Designing a nanobody against ribosomal protein bL21

The target is large ribosomal subunit protein bL21 from Actinomycetota: MSEQEESYPVYAIVRAGGRQEKVSVDDVLNIDKVSDETGATITWQPILVVDGDNVISDVDKLSGYTVSAEVLGETKGPKINILKYKNKTGYKKRQGHRQKHTQVRVTGIAAK

The starting nanobody, numbered sequentially along its chain, is: QVQLVESGGGLVQPGGSLRLSCAASGSISDMLIVGWYRQAPGEQRESVASMLIFGMLRYADSVKGRFTISRDNAKNTVALQMNSLKPEDTAVYYCHAYDRLDGQPNHYWGQGTQVTVSS

Folding the sequences together gives this model.
């Protein structure tokens, strides 16, 4: 039998890098690169918070919430080949390009 | 910017069923909340059923077990299946959508469709 007396997970929706992401505490996600160092805390203003059956969408109520995450490090996305068939003198072909991302772990969804 | 058009309302006997449909001119897959509200004469508009962007469903207590919200992202529609209808369900039903894609709260409403349950 369950050891928990209440276990309705809280989640939030944040806008990260132009995408809407569902996040809960302990989730690991990749976001567009930020300048913050490994171990730093970054924060978002959530655009929706879900706490069990309670959905918080009111902007005034949401202003009191913060989603926090710890920077885990930098990662790279899939390799993108920018291939050119020009054999012109004096320039190098690029073999690939990878979009840089910052990996974070969500540490909190809470009122300030 | 997003237009919502409801259909499927009408007159039905108690115990009957209706299916409401809402067609959207913009993508509903990006909406934080889509759903249905209703307003009876002299009453405040109330939430009936909603679906959050990642699939969580919510129903008013008065309709649980009788109404089912669904979404078809390919057809860009939201539907409300209403079973075991009661006279108390008589109202204008409105499709609703909510987004914050531009950073501002945006609410979109249809013009409404009348549902009448008459004994």
């Amino acid at each position: 039998m369950s050891e928990q007396e209440e276990s309705y997970p809280v989640y939030a929706i944040v806008r990260a890098g132009g995408r809407q992401e569902k996040v809960s505490v302990d989730d690991v996600l990749n976001i567009d690169k930020v300048s913050d160092e490994t171990g730093a805390t970054i924060t978002w203003q959530p655009i929706l918070v879900v706490d069990g059956d309670n959905v918080i969408s009111d902007v005034d109520k949401l202003s009191g919430y913060t989603v926090s995450a710890e920077v885990l490090g930098e990662t790279k996305g899939p390799k993108i080949n920018i291939l050119k068939y020009k054999n012109k003198t004096g320039y190098k072909k690029r073999q690939g390009h990878r979009q840089k991302h910052t990996q974070v772990r969500v540490t909190g969804i809470a009122a300030k | 910017q997003v237009q919502l058009v409801e259909s499927g309302g009408g007159l039905v006997q108690p115990g009957g069923s209706l299916r409401l449909s809402c067609a959207a001119s913009g993508s509903i897959s990006d909406m934080l909340i889509v759903g249905w509200y209703r307003q009876a004469p002299g009453e405040q508009r109330e939430s009936v059923a909603s679906m959050l962007i990642f699939g969580m469903l919510r129903y008013a207590d008065s309709v649980k077990g009788r109404f089912t919200i669904s979404r078809d992202n390919a057809k860009n529609t939201v539907a409300l299946q209403m079973n075991s209808l009661k006279p108390e369900d008589t109202a204008v039903y409105y499709c609703h959508a909510y987004d914050r894609l531009d950073g501002q709260p945006n609410h979109y409403w249809g013009q409404g469709t009348q549902v009448t349950v008459s004994s």

All structures and effects described here come from computational prediction, and none has been measured.

What are the nanobody substitutions Leu32 to Phe, Leu52 to Arg and Leu101 to Pro likely to do to binding?

Result: Likely diminish it greatly. The model can no longer place the nanobody reliably. In the starting design, Leu32 in CDR1 rests on target Ile13 and Ile47, Leu52 in CDR2 on target Leu48 and Val55, and Leu101 in CDR3 only grazes the target. Extra bulk or charge may suit these hydrophobic strand residues poorly, though no one substitution can be blamed.

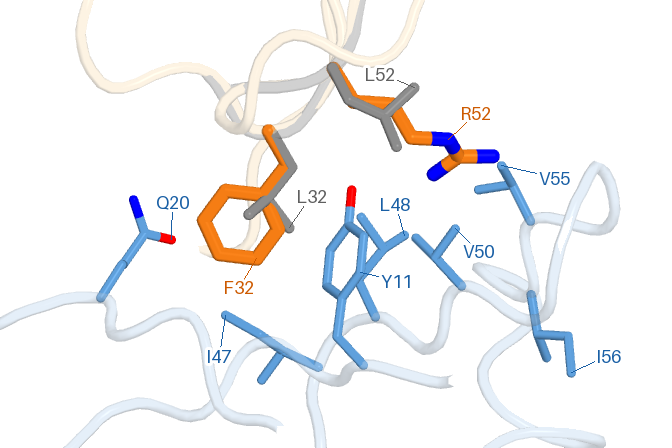
Leu52 to Arg and Leu32 to Phe, overlaid on the earlier pose near target Ile47, Leu48 and Val55, with old side chains gray, new ones orange and target residues blue. Dashes in these pictures mark polar contacts in a single prediction; only those that persist from model to model count as bonds in the text.

Would Tyr98 to Phe and Pro105 to Leu, both in CDR3, help or hurt the interaction?

Result: Hurt it badly, the prediction says. Tyr98 hydrogen-bonds to the backbone of target Ser57, and Pro105 leans on target Val59, in a helix. Phenylalanine lacks tyrosine's hydroxyl and leucine is more flexible than proline, but the variant has no dependable pose to show whether either matters.

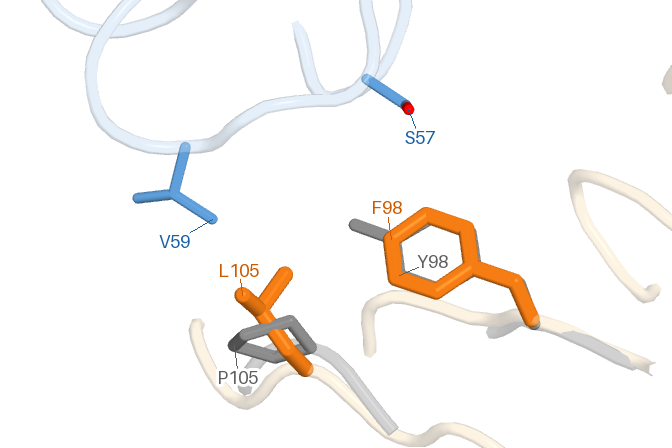
Tyr98 to Phe and Pro105 to Leu, overlaid on the earlier pose beside target Ser57 and Val59.

Would Leu32 to Met and Ile53 to Gln tighten or loosen the grip on the target?

Result: Loosen it sharply, as modelled, leaving the placement uncertain. Methionine is hydrophobic but may fit target Ile13 and Ile47 differently from leucine. Glutamine also makes position 53 polar, where the CDR2 isoleucine lightly brushes target Ile13 and Gln20.

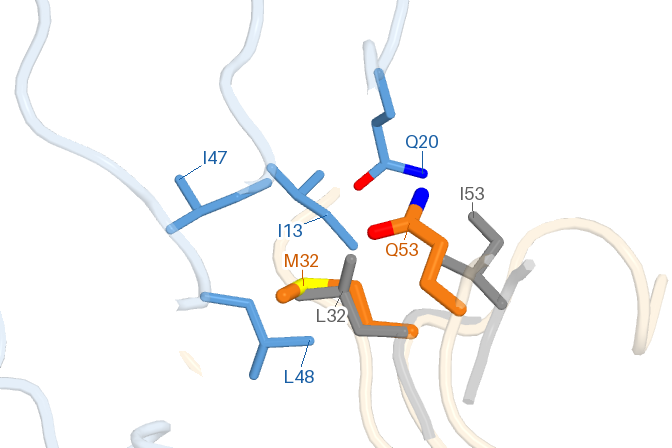
Leu32 to Met and Ile53 to Gln, overlaid on the earlier pose near target Ile13, Gln20 and Ile47.

What are Leu32 to Val, Arg58 to Lys and Leu101 to Ala likely to do to binding?

Result: Likely weaken it a great deal. No convincing arrangement emerges. Valine may be too short for the surface Leu32 covers, but the same variant alters Arg58 of CDR2, which lies against target Val55, and trims the peripheral Leu101.

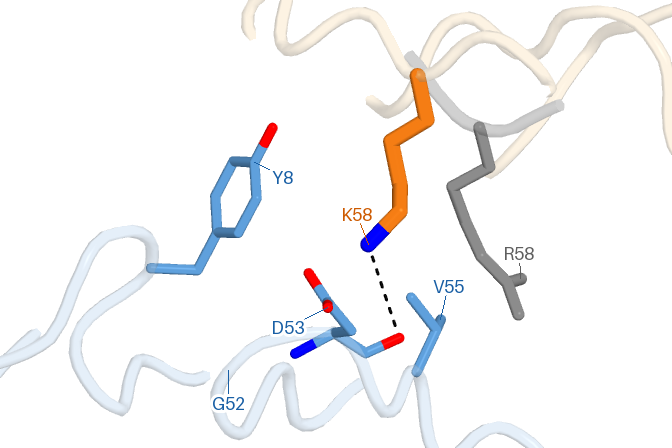
Arg58 to Lys near target Gly52, Asp53 and Val55.

Would Asp30 to Asn and Tyr98 to Leu help or hurt?

Result: Hurt, by a wide predicted margin, with no reliable pose. Asp30 in CDR1 bonds to target Gln20 through its backbone, which asparagine could also do. Suspicion therefore leans toward the loss of the ring at 98, beside target Ser57, though that is an inference.

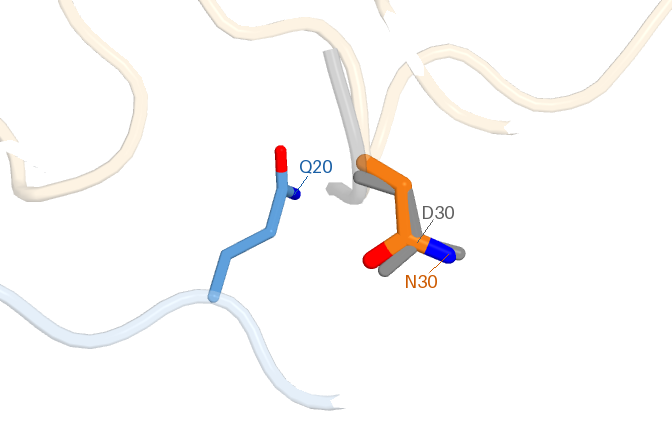
Asp30 to Asn beside target Gln20.

Would Leu32 to Glu and Ile53 to Leu tighten or loosen the grip?

Result: Loosen it greatly, in the model, which again cannot settle on a placement. Ile53 has only faint contacts to lose, whereas glutamate at 32 would press a charge against target Ile13 and Ile47, a plausible cost. The starting sequence remains the best design so far.

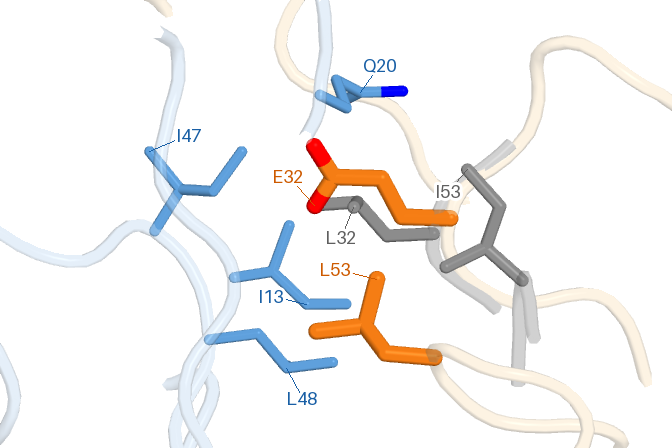
Ile53 to Leu and Leu32 to Glu, overlaid on the earlier pose near target Ile13, Gln20 and Ile47.

What are Tyr98 to Phe and Arg100 to Tyr, in CDR3, likely to do to binding?

Result: Likely enhance it, and both are carried forward. Phe98 gives up the hydrogen bond to target Ser57 and instead lies against that residue and target Leu48. Tyr100 keeps arginine's contact with target Ile47, reaches Leu62 and bonds through its backbone to target Arg15. Rings may suit this largely hydrophobic patch. Since Phe98 also appeared in the second round's setback, its effect seems to depend on the accompanying substitution.

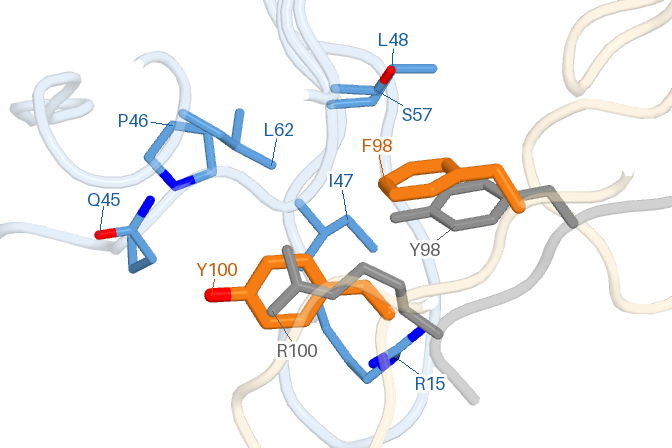
Arg100 to Tyr and Tyr98 to Phe among target Arg15, Ile47, Leu48, Ser57 and Leu62.

Would Phe98 to Asn and Gln104 to Leu help or hurt this new design?

Result: Hurt it severely, by prediction, and its position on the target becomes unclear. Gln104 in CDR3 has no lasting contact, so the likelier cause is that small, polar asparagine cannot replace the ring against target Leu48 and Ser57.

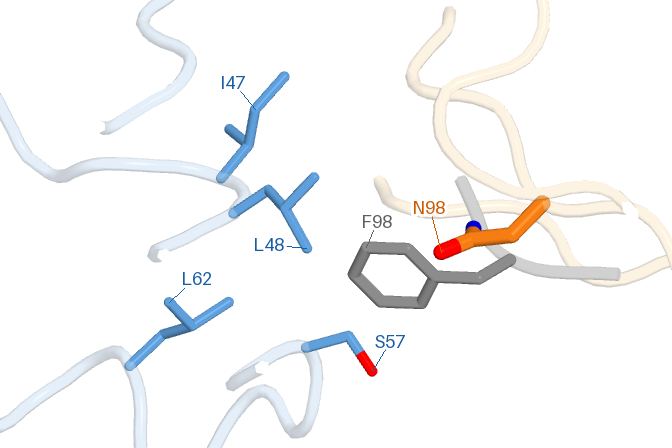
Phe98 to Asn near target Leu48, Ser57 and Leu62.

Would Met56 to Arg and Arg58 to Ile in CDR2, with Pro105 to Leu, tighten or loosen the grip?

Result: Tighten it, the model predicts, so all three are kept. In the preceding best design, Met56 touches target Tyr11, while Arg58 forms a salt bridge with target Asp53 and a hydrogen bond to the backbone of target Gly52. Arg56 now takes over both links to this loop, and Ile58 simply rests on target Asp53. Leu105 adds target Ile47 to proline's contact with Val59, although Tyr100 loses its hydrogen bond and its contact with target Leu62. The credit belongs to the group.

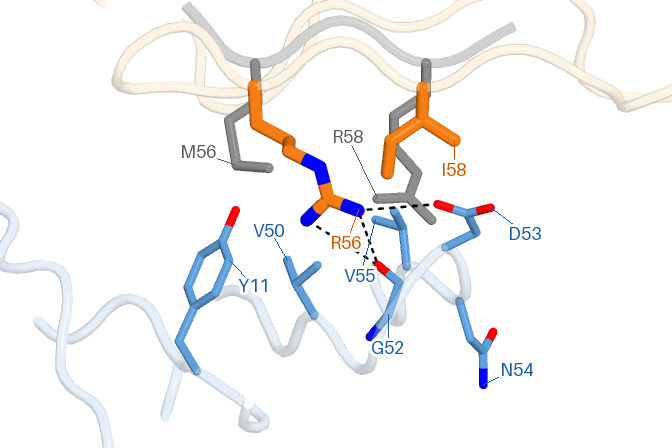
Arg58 to Ile and Met56 to Arg near target Tyr11, Gly52 and Asp53.

What is Asp99 to Val, alone, likely to do to binding?

Result: Likely enhance it, and it joins the best design so far. Neither side chain at this CDR3 position holds a steady contact with the target, so direct contacts do not explain the gain. Valine may help shape the loop. Elsewhere, Asp30, Leu32 and Phe98 regain contacts with target Gln20, Ile13 and Leu48 respectively, while Ile58 leaves target Asp53.

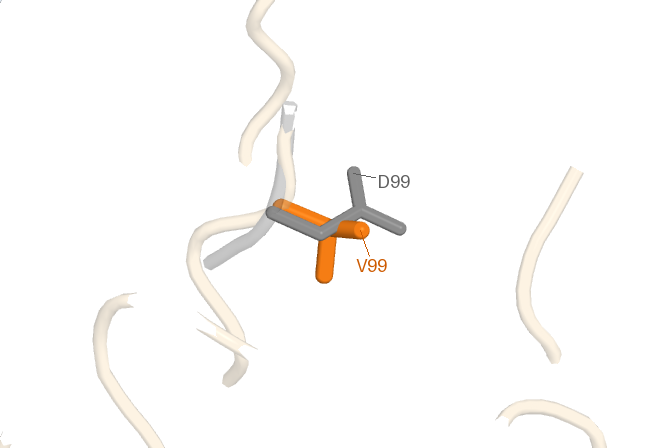
Asp99 to Val, with no target residue near enough to draw.

Would Asp30 to His help or hurt?

Result: Neither, really, as computed, so Asp30 stays. Histidine makes the same hydrogen bond to target Gln20, and because the bond comes from the nanobody's backbone, the side chain plausibly has some freedom.

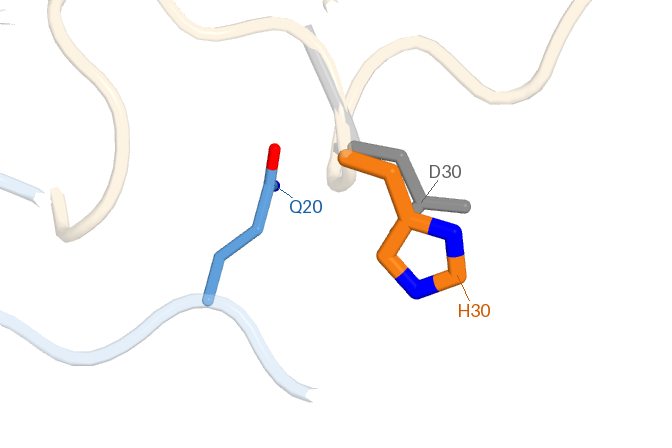
Asp30 to His beside target Gln20.

Would Asp30 to Val, Ile33 to Arg and Tyr100 to Glu tighten or loosen the grip?

Result: Likely loosen it. Glu100 gains a salt bridge with target Arg15 and a hydrogen bond to Gln20, but abandons target Ile47. Arg33 in CDR1 trades isoleucine's contact with target Leu48 for one with Val55 and a hydrogen bond to Ser57. Val30 touches target Gln20 without the backbone bond, and Leu32 slips off target Ile13. The new polar links apparently fail to repay the lost hydrophobic packing.

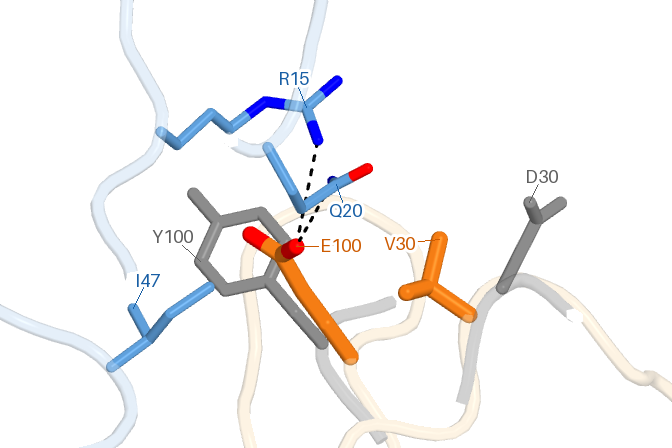
Tyr100 to Glu and Asp30 to Val near target Arg15, Gln20 and Ile47.

What is Leu52 to Glu likely to do to binding?

Result: Likely diminish it greatly. Leucine covers target Val50 and Val55, whereas glutamate leaves them and hydrogen-bonds to target Tyr11. Phe98 also loses touch with target Val59. This lone substitution suggests that position 52 needs a hydrophobic side chain, which fits the setback with arginine in the first round.

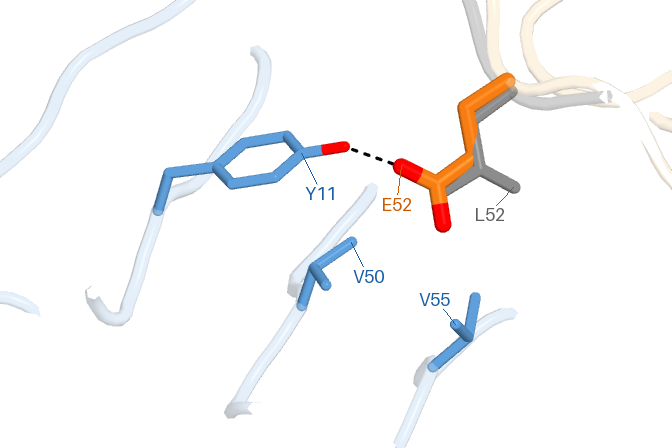
Leu52 to Glu near target Tyr11, Val50 and Val55.

Would Leu32 to Phe and Phe54 to Leu help or hurt?

Result: Hurt heavily, in prediction, with no trustworthy pose. The swap adds bulk against target Ile13 and Ile47 and removes the CDR2 ring lying on target Ile13 and Lys22. Both residues stay hydrophobic, so shape probably matters too.

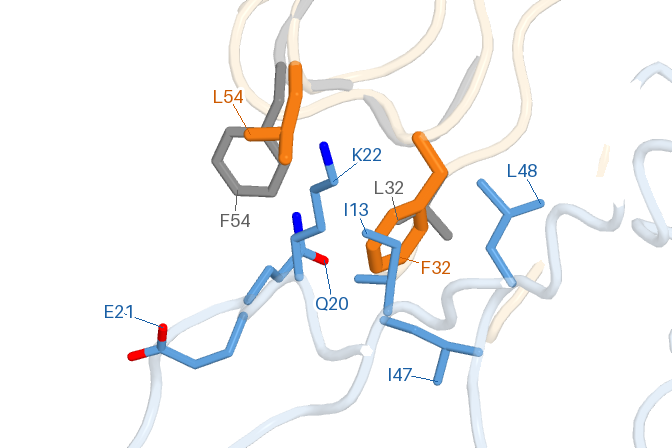
Leu32 to Phe and Phe54 to Leu, overlaid on the earlier pose near target Ile13, Lys22 and Ile47.

Would Arg56 to Met, Phe98 to Val and Tyr100 to Gln tighten or loosen the grip?

Result: Loosen it drastically, according to the model, which finds no clear placement. Methionine cannot form the salt bridge with target Asp53. Both CDR3 rings also go, one spanning target Leu48, Ser57, Val59 and Leu62, the other Arg15 and Ile47. Their separate costs are unknown.

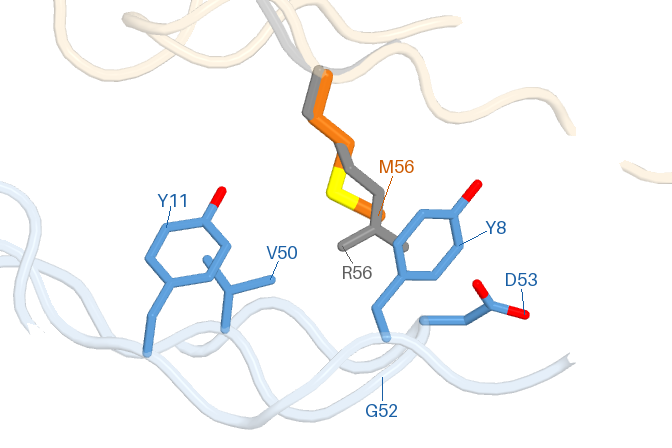
Arg56 to Met, overlaid on the earlier pose near target Tyr8, Gly52 and Asp53.

What are Arg56 to Asn, Leu105 to Ala and His107 to Asn likely to do to binding?

Result: Likely weaken it greatly. Asn56 bonds to target Tyr11 but loses arginine's hold on target Tyr8, Gly52 and Asp53. Ala105 scarcely reaches target Ile47 and Val59, and Asn107 in CDR3 loses histidine's hydrogen bond to the backbone of target Ser57. Shortening all three side chains seems to thin the interface.

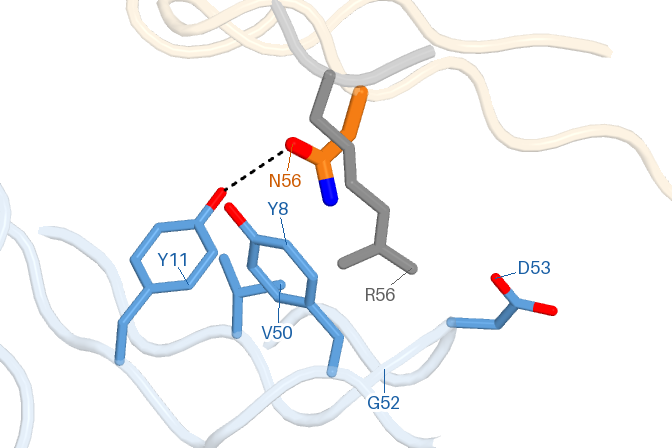
Arg56 to Asn near target Tyr11, Gly52 and Asp53.

The best design overall comes from the tenth round and carries Met56 to Arg, Arg58 to Ile, Tyr98 to Phe, Asp99 to Val, Arg100 to Tyr and Pro105 to Leu. It is predicted to bind far better than the start, with a confidently modelled interface.

Its sequence is: QVQLVESGGGLVQPGGSLRLSCAASGSISDMLIVGWYRQAPGEQRESVASMLIFGRLIYADSVKGRFTISRDNAKNTVALQMNSLKPEDTAVYYCHAFVYLDGQLNHYWGQGTQVTVSS

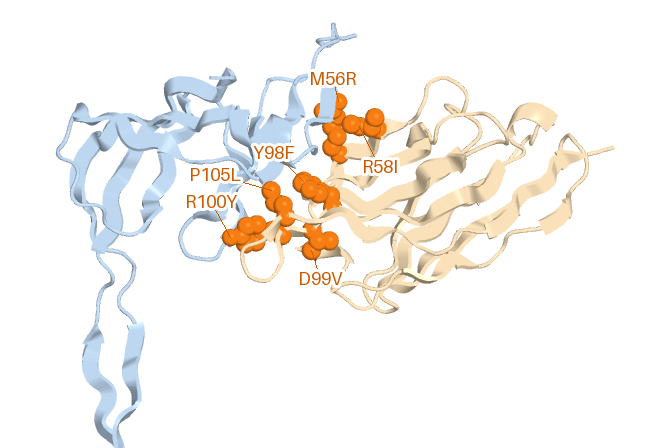
The final complex, with the target pale blue, the nanobody pale orange and side chains that differ from the start as orange spheres.

For this target, the predictions favor well-fitted hydrophobic side chains over its strands and nearby helix. Nanobody Leu32, Ile33, Leu52, Ile53 and Phe54 cover target Ile13, Ile47, Leu48, Val50 and Val55. Rings at 98 and 100, with leucine at 105, extend that cover toward target Arg15, Val59 and Leu62. Arginine at 56 pairs with target Asp53, histidine at 107 bonds to target Ser57, and valine is preferred to aspartate at 99 despite making no steady contact. Position 30 accepts aspartate or histidine.

The predictions argue against a charge at 52, against trading hydrophobic cover for polar links, and against shortening the side chains that reach the target. Every variant that replaces Leu32 or removes the ring at 98 fares far worse, although each carries other substitutions too.